Biochemist: The target is a bacterial DUF433 domain-containing protein: MSISIVAEPAPLTVDADGVIRVGGTRVTLDTIVAAFLDGATAEEIAQQYPSLDLADIYAAISYYLRHRPEVEAYLQQRRRLAEEVRRENERRFAPHGVRARLLARRQRRG
The starting design is an antibody Fv: VH: EVQLVESGGGLIQPGGSLRLSCVVSGFTVSKARVSWIRQAPGKGLEWVSVIYGLDLIYYADSVKGRFTISRDSSQNTLYLQMNSLRAEDTAVYYCARYHLNTAAWGQGTLVTVSS VL: DIQMTQSPSPLSASVGDRVTITCQASQDIGDNLNWYQQKPGKAPKLLIHDATGLQAGVPSRFSGSGSGTDFTFTISSLQPEDIATYYCQQDDIFSSTFGGGTKVEIK

This is the structural model for those sequences.
């Protein structure tokens, strides 16, 4: 009796804004990688994010470990994009809408 | 119980070098996120450097090129090698570990850089 | 680099007062903001993680709120043992930035 070893895609999807999400949930690859780099186990991450399957957490970590330069570059670009959105929002709202600018600053960005 | 103990601080002249040690217990330094944070006398906290479990390392701009973070897994010890020291590097240096939304800090070691 | 602007600094209040400290980030940091307490001669102590998460063993009079760029730390009823300097900290994989600190004193 033999087991068939098949290719299995990583449970990672890119949304319309270019954000990588895990396991069909709203949890980002950023979140999983940050927790893993902080020293959390996949089991500990699963306890903190009950919407995620443990297998998908392990698969996300494995993908990161096998593709470190690409994933680290993606995370750097995510940080740069947040900076660019802040500058664009301040440009659009600073001279015209103090209230709108304050509301824009208070909204969560993920 | 997680503990971090810094050592190696002292008085040094500008341009000198010093290596700080942080001996840890209660966790494995090779798999952890551990940081150096400093506090000049009477001043606020300033992040210096971090090392992650995959030897991913980042530095504050104020110390880049002069300071090197490293670890020795066999001794469960974190190091900060400080070269080309300046008066503005005078501070209490803490090591700290962040894990699962908790943080543990050492009690710090004083580095004084003066002529 | 991300800048963290913390206010007020310093702050004087009476025992039993509600104390509010604010922290503003120069860009959207989500909820990646921690609050620390530091008493003289001691290492900082983490009180609140990820803007709102209270550490185990920390009294319930301490709380945090906010997301994005504007964050608030509150002591609902100031106690004598709460005399300390409080710091906010933005923290991500690549770097970290502390606010300038707020020294809380009893009138």
């Amino acid at each position: 009796m033999s087991i068939s070893i098949v290719a299995e895609p990583a449970p990672l999807t890119v949304d319309a804004d270019g954000v990588i999400r895990v396991g069909g949930t709203r949890v980002t690859l950023d979140t999983i990688v940050a927790a893993f780099l902080d020293g959390a186990t996949a089991e500990e991450i699963a306890q903190q994010y009950p919407s995620l399957d443990l297998a998908d957490i392990y698969a996300a970590i494995s993908y990161y470990l096998r593709h470190r330069p690409e994933v680290e570059a993606y995370l750097q670009q995510r940080r740069r994009l947040a900076e660019e959105v802040r500058r664009e929002n301040e440009r659009r709202f600073a001279p015209h809408g103090v209230r709108a600018r304050l509301l824009a600053r208070r909204q969560r960005r993920g | 119980e997680v503990q971090l103990v810094e050592s190696g601080g002292g008085l040094i002249q500008p341009g000198g070098s010093l290596r700080l040690s942080c001996v840890v217990s209660g966790f494995t330094v090779s798999k952890a996120r551990v940081s150096w944070i400093r506090q000049a006398p009477g001043k606020g906290l300033e992040w210096v450097s971090v090392i992650y479990g995959l030897d991913l390392i980042y530095y504050a701009d104020s110390v880049k090129g002069r300071f090197t973070i490293s670890r020795d897994s066999s001794q469960n010890t974190l190091y900060l090698q400080m070269n080309s020291l300046r008066a503005e590097d005078t501070a209490v240096y803490y090591c700290a570990r962040y894990h699962l939304n908790t943080a543990a800090w050492g009690q710090g070691t004083l580095v004084t850089v003066s002529s | 680099d991300i800048q963290m602007t913390q206010s007020p600094s310093p702050l004087s209040a009476s025992v039993g007062d509600r104390v509010t400290i604010t922290c503003q980030a120069s860009q959207d940091i989500g909820d990646n903001l921690n609050w620390y307490q530091q008493k003289p001669g001691k290492a900082p102590k983490l009180l609140i993680h990820d803007a709102t998460g209270l550490q185990a063993g920390v009294p319930s009079r301490f709380s945090g709120s906010g997301s994005g760029t504007d964050f608030t730390f509150t002591i609902s009823s100031l106690q004598p043992e709460d005399i300390a300097t409080y710091y906010c900290q933005q923290d991500d994989i690549f770097s970290s930035t502390f606010g300038g600190g707020t020294k809380v004193e009893i009138k």
How does it sit?

Structural biologist: Every structure and outcome here comes from a computed model of the interface rather than an experiment. Numbering is sequential along each chain; binder residues carry HC (heavy) or LC (light), and unprefixed residues are the target's.

HC Tyr52, HC Leu56 and LC Ile93 surround Leu37, beside a salt bridge from HC Arg33 to Asp38. HC Leu54 lies against Tyr64, Leu65 and Arg68, and HC Leu100 against Ala40 and Glu44. LC Phe94 rests on the helix bearing Leu75, Gln76 and Arg79, and LC Asp92 pairs with that arginine.

Biochemist: Does HC L100Y leave predicted affinity intact?

Structural biologist: It actually rises. In CDR-H3, tyrosine keeps leucine's contacts, reaches Ala35, hydrogen-bonds to Gln48 and makes a backbone bond with Asp38. A longer, polar-tipped side chain seems to suit this partly polar patch. This becomes the working design.

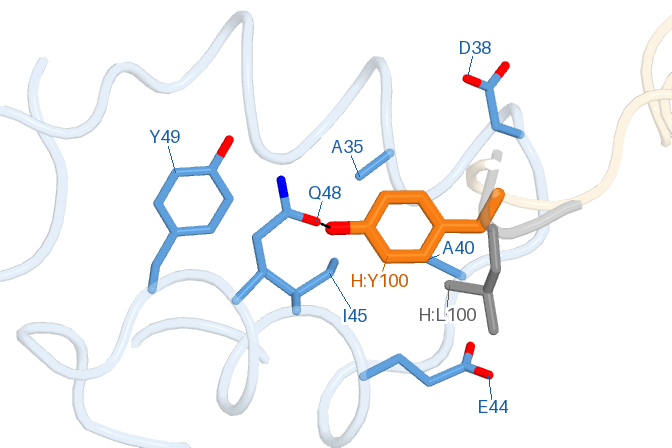
HC L100Y near Ala35, Glu44 and Gln48, with the old side chain gray, the new orange and target residues blue. In every panel, a dashed line is a polar contact in that particular model; only those that persist from model to model count as bonds in the text.

Biochemist: How does HC Y100H + LC F94L compare with the working design?

Structural biologist: Its predicted affinity falls far short. The model finds no reliable placement, so the new contacts are unknown. Both the tyrosine at Glu44 and the phenylalanine over Leu75 are replaced, and either could matter.

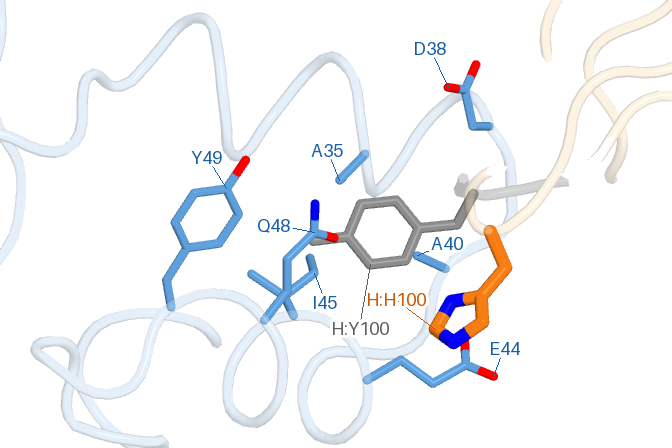
HC Y100H near Ala40, Glu44 and Gln48.

Biochemist: Is HC Y58N + HC Y100L worse at binding?

Structural biologist: Yes, it is predicted to be. HC Tyr58 only grazed Gln76, and asparagine makes no lasting contact. HC Leu100 keeps just Glu44, so losing tyrosine's hydrogen bonds plausibly contributes.

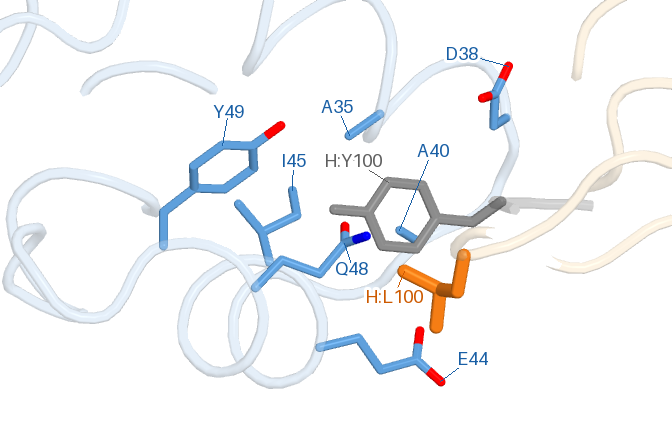
HC Y100L near Ala35, Glu44 and Gln48.

Biochemist: Can HC Y98K + HC H99L + LC I93F out-bind the working design?

Structural biologist: No, the prediction is far poorer. HC Lys98 turns a glancing contact with Asp38 into a salt bridge, and HC Leu99 still meets Gly39. But LC Phe93 keeps only Leu37, where isoleucine also covered Val33 and Ala34. The ring may fit that hydrophobic patch badly, though it isn't tested alone.

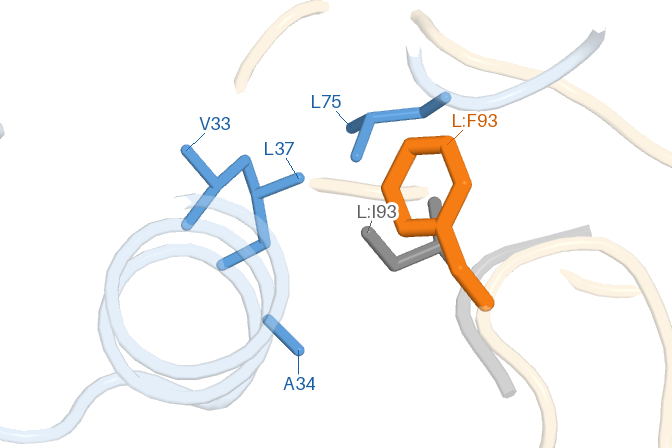
LC I93F near Val33, Ala34 and Leu37.

Biochemist: Suppose HC L54F + HC L56Y + LC F94I were present. Would it be a poorer binder?

Structural biologist: Yes, a much poorer one in the model, with no dependable pose. Rings may crowd the space both CDR-H2 leucines filled beside Leu37, but the phenylalanine over Leu75 is gone too.

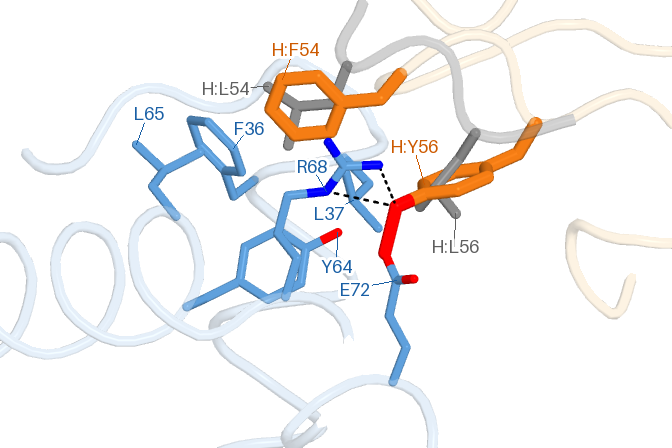
HC L54F + HC L56Y near Leu37, Tyr64, Arg68 and Glu72.

Biochemist: Does HC G53Q preserve affinity?

Structural biologist: Yes, predicted affinity is about the same. Glycine had no stable contact, while glutamine leans on Phe36 and hydrogen-bonds to its backbone. Lost contacts with Tyr64, Glu72 and Ala35 elsewhere may offset that. The working design stays.

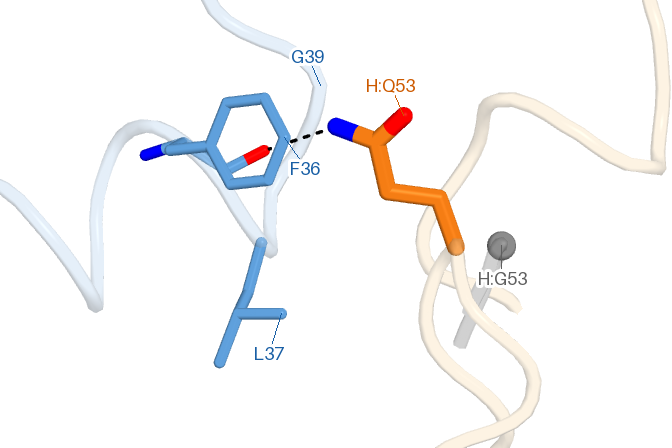
HC G53Q near Phe36 and Leu37.

Biochemist: Where does HC L56R + LC F94H stand?

Structural biologist: Far below the working design in predicted affinity, and its placement is uncertain. Polar side chains replace hydrophobic ones that covered Leu37 and Leu75, a likely cost at either site.

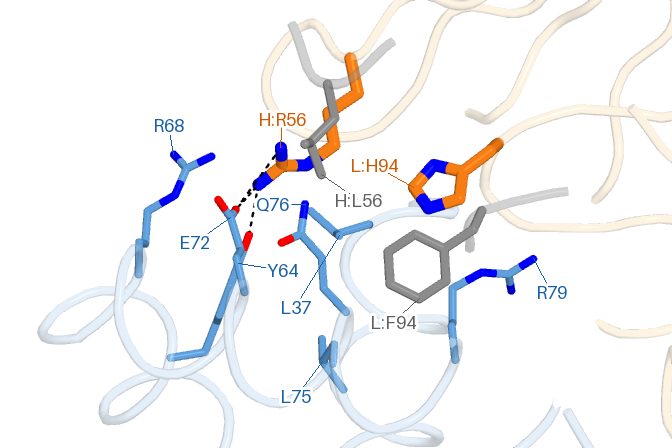
HC L56R + LC F94H near Leu37, Glu72, Leu75 and Arg79.

Biochemist: Is HC Y52F + HC N101S + LC F94M a weaker binder?

Structural biologist: Yes, much weaker by prediction, with no trustworthy pose. The mutations remove a hydroxyl beside Leu37, the amide that bonded to Gln48 and the ring over Leu75. Their effects can't be separated.

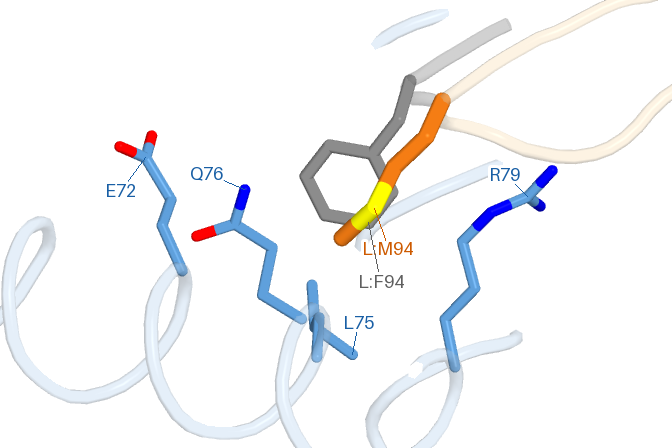
LC F94M near Leu75, Gln76 and Arg79.

Biochemist: Can LC D28Y beat the working design?

Structural biologist: No, the model has them about tied. Neither aspartate nor tyrosine holds a contact from this CDR-L1 position, and the mutation is set aside.

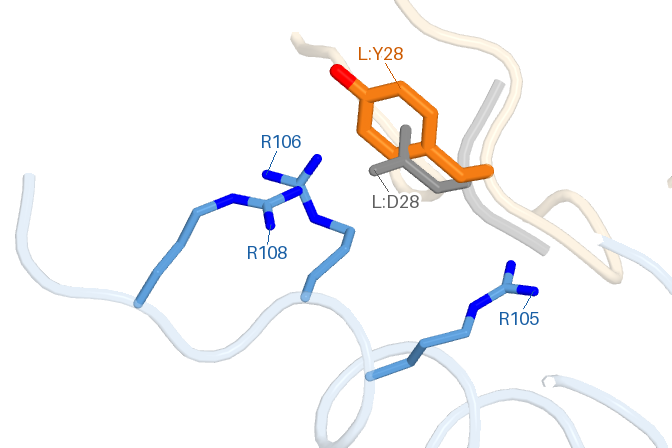
LC D28Y with Arg105, Arg106 and Arg108.

Biochemist: Suppose we had HC Y52N + HC N101R. Would binding suffer?

Structural biologist: Yes, it is predicted to. HC Asn52 hardly reaches Leu37, which the ring covered. HC Arg101 retains the hydrogen bond to Gln48 and adds packing, but HC Tyr100 loses its own bond there. Uncovering Leu37 may be part of the cost.

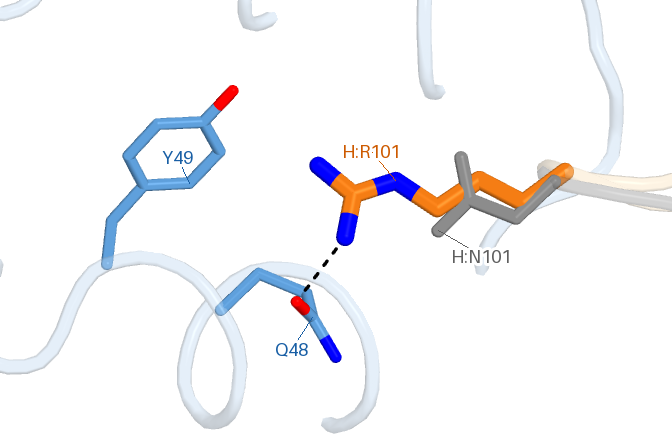
HC N101R near Gln48 and Tyr49.

Biochemist: Does affinity survive HC L56K?

Structural biologist: No, predicted affinity drops sharply, and no convincing pose remains. Leucine lay against Leu37 and Glu72. Lysine might pair with that glutamate, but this lone mutation suggests the site needs compact hydrophobic packing, consistent with the tyrosine and arginine mutants.

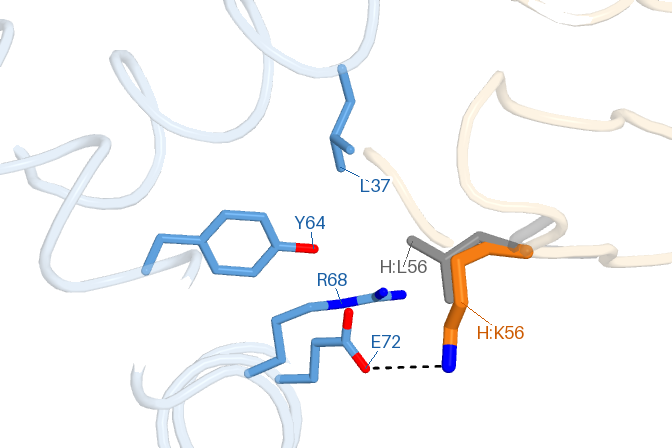
HC L56K near Leu37, Arg68 and Glu72.

Biochemist: How does HC G53Q + LC D28Y compare?

Structural biologist: It is predicted to outperform the working design, although each mutation alone made little difference. The pose shifts. HC Gln53 again grips Phe36, and LC Tyr28 now lies on Ala82 and Arg86, its backbone bonding to Glu83. HC Leu54 trades Tyr64 for Phe36, and HC Tyr100 loses its Asp38 bond. The shift seems to let both new side chains engage together. This is the new working design.

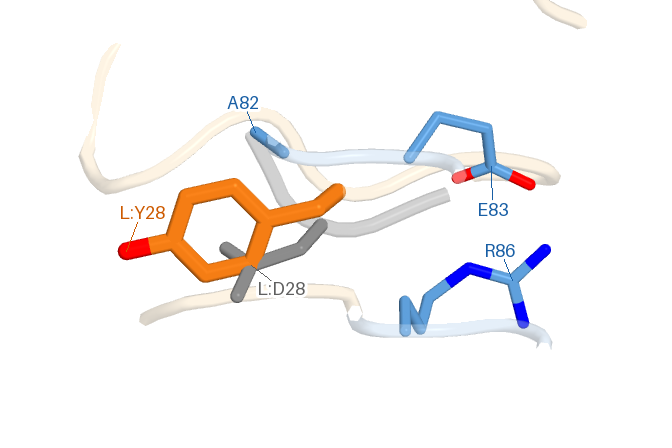
LC D28Y near Ala82, Glu83 and Arg86, with the old binder overlaid on the new pose.

Biochemist: Is HC Y100L + LC D31E + LC S96Q worse?

Structural biologist: No, it is predicted to bind better, and it is carried forward. HC Leu100 keeps Glu44 but gives up Ala40 and Gln48, while neither LC position has a lasting contact before or after. HC Gln53 gains a backbone bond with Leu37. The contacts don't really explain the gain, though tyrosine may matter less in the shifted pose.

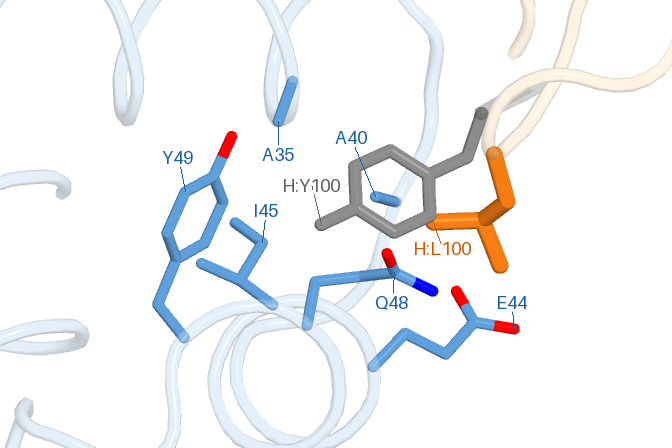
HC Y100L near Ala40, Glu44 and Gln48.

Biochemist: Can HC R33H + LC F94Y bind more tightly than that?

Structural biologist: No, it falls far short in the prediction. HC His33 hydrogen-bonds to Asp38 but lacks arginine's salt bridge and backbone bond. LC Tyr94 keeps Gln76 and Arg79 but leaves Leu75. Either the lost charge pair or the lost hydrophobic contact could be responsible.

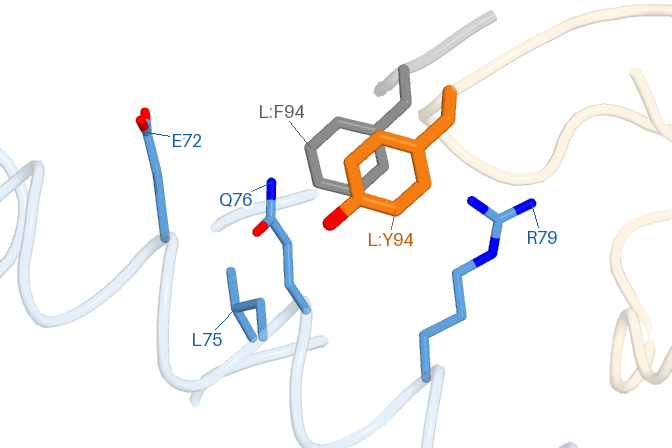
LC F94Y near Leu75, Gln76 and Arg79.

Biochemist: Would HC A32V + HC Y52F + LC Y28R make a poorer binder?

Structural biologist: Yes, according to the model. HC position 32 stays peripheral, and HC Phe52 still covers Leu37. LC Arg28 only brushes Ala82, losing tyrosine's hold on Glu83 and Arg86. A positive charge beside Arg86 is a plausible liability.

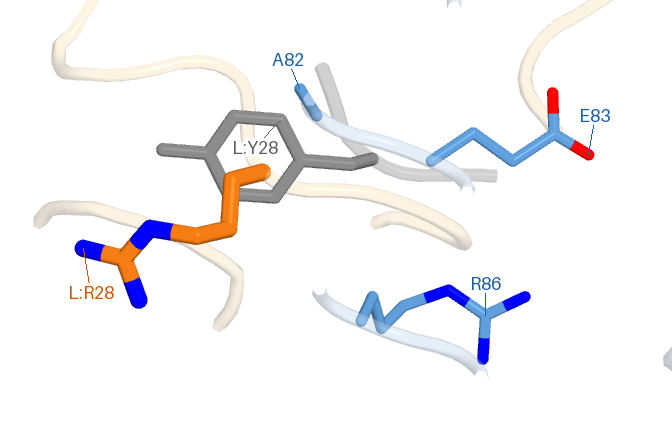
LC Y28R near Ala82, Glu83 and Arg86.

Biochemist: Does HC A32K + HC L100T maintain affinity?

Structural biologist: No, predicted affinity drops. HC Lys32 only skims Asp38 and Gly39, much as alanine did, and HC Thr100 still meets Glu44. Farther off, LC Tyr28 loses its Glu83 bond and LC Thr69 leaves Arg86. The local contacts offer no clear cause.

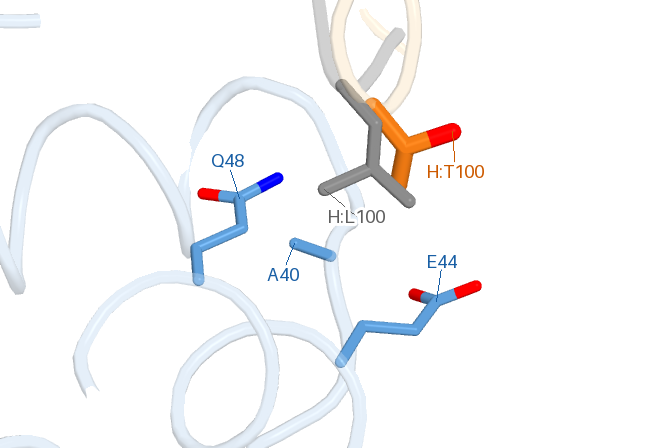
HC L100T near Ala40, Glu44 and Gln48.

Biochemist: How does HC Q53G measure up?

Structural biologist: It falls short in predicted affinity. Glycine just grazes Leu37, losing glutamine's packing and its bonds to the Phe36 and Leu37 backbone, and HC Leu54 also leaves Phe36. This isolates the glutamine as a contributor in this background.

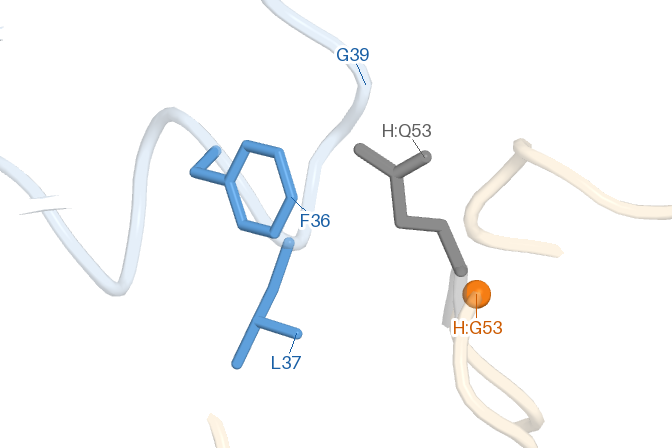
HC Q53G near Phe36 and Leu37.

Biochemist: Which design is best overall, and what does this target want?

Structural biologist: The best carries HC G53Q + LC D28Y + LC D31E + LC S96Q, with HC position 100 back at leucine. It is predicted to bind far better than the start, with a confidently modelled interface: VH: EVQLVESGGGLIQPGGSLRLSCVVSGFTVSKARVSWIRQAPGKGLEWVSVIYQLDLIYYADSVKGRFTISRDSSQNTLYLQMNSLRAEDTAVYYCARYHLNTAAWGQGTLVTVSS VL: DIQMTQSPSPLSASVGDRVTITCQASQYIGENLNWYQQKPGKAPKLLIHDATGLQAGVPSRFSGSGSGTDFTFTISSLQPEDIATYYCQQDDIFSQTFGGGTKVEIK

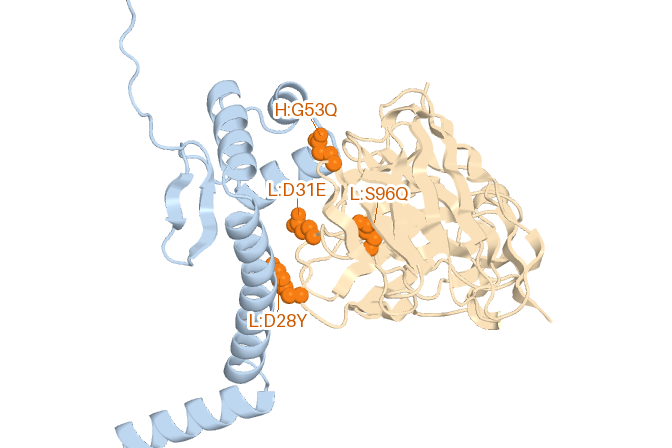
The final complex, target pale blue and binder pale orange, with side chains that differ from the start as orange spheres.

Structural biologist: The predictions favor hydrophobic cover around Leu37, from a ring at HC 52, leucines at HC 54 and 56, and LC Ile93. They favor HC Gln53 at the Phe36 backbone together with LC Tyr28 against Ala82 and Arg86. The best design also keeps the salt bridges from HC Arg33 to Asp38 and LC Asp92 to Arg79, and LC Phe94 over Leu75. Every mutant replacing that phenylalanine fares far worse, though always alongside other mutations. At HC 100, the choice between tyrosine and leucine appears to depend on context.

The clearest thing to avoid is a long, positively charged side chain at HC 56. Extra bulk at HC 54 or LC 93, a small polar residue at HC 52 and arginine at LC 28 also look unfavorable, on evidence from combined mutations only.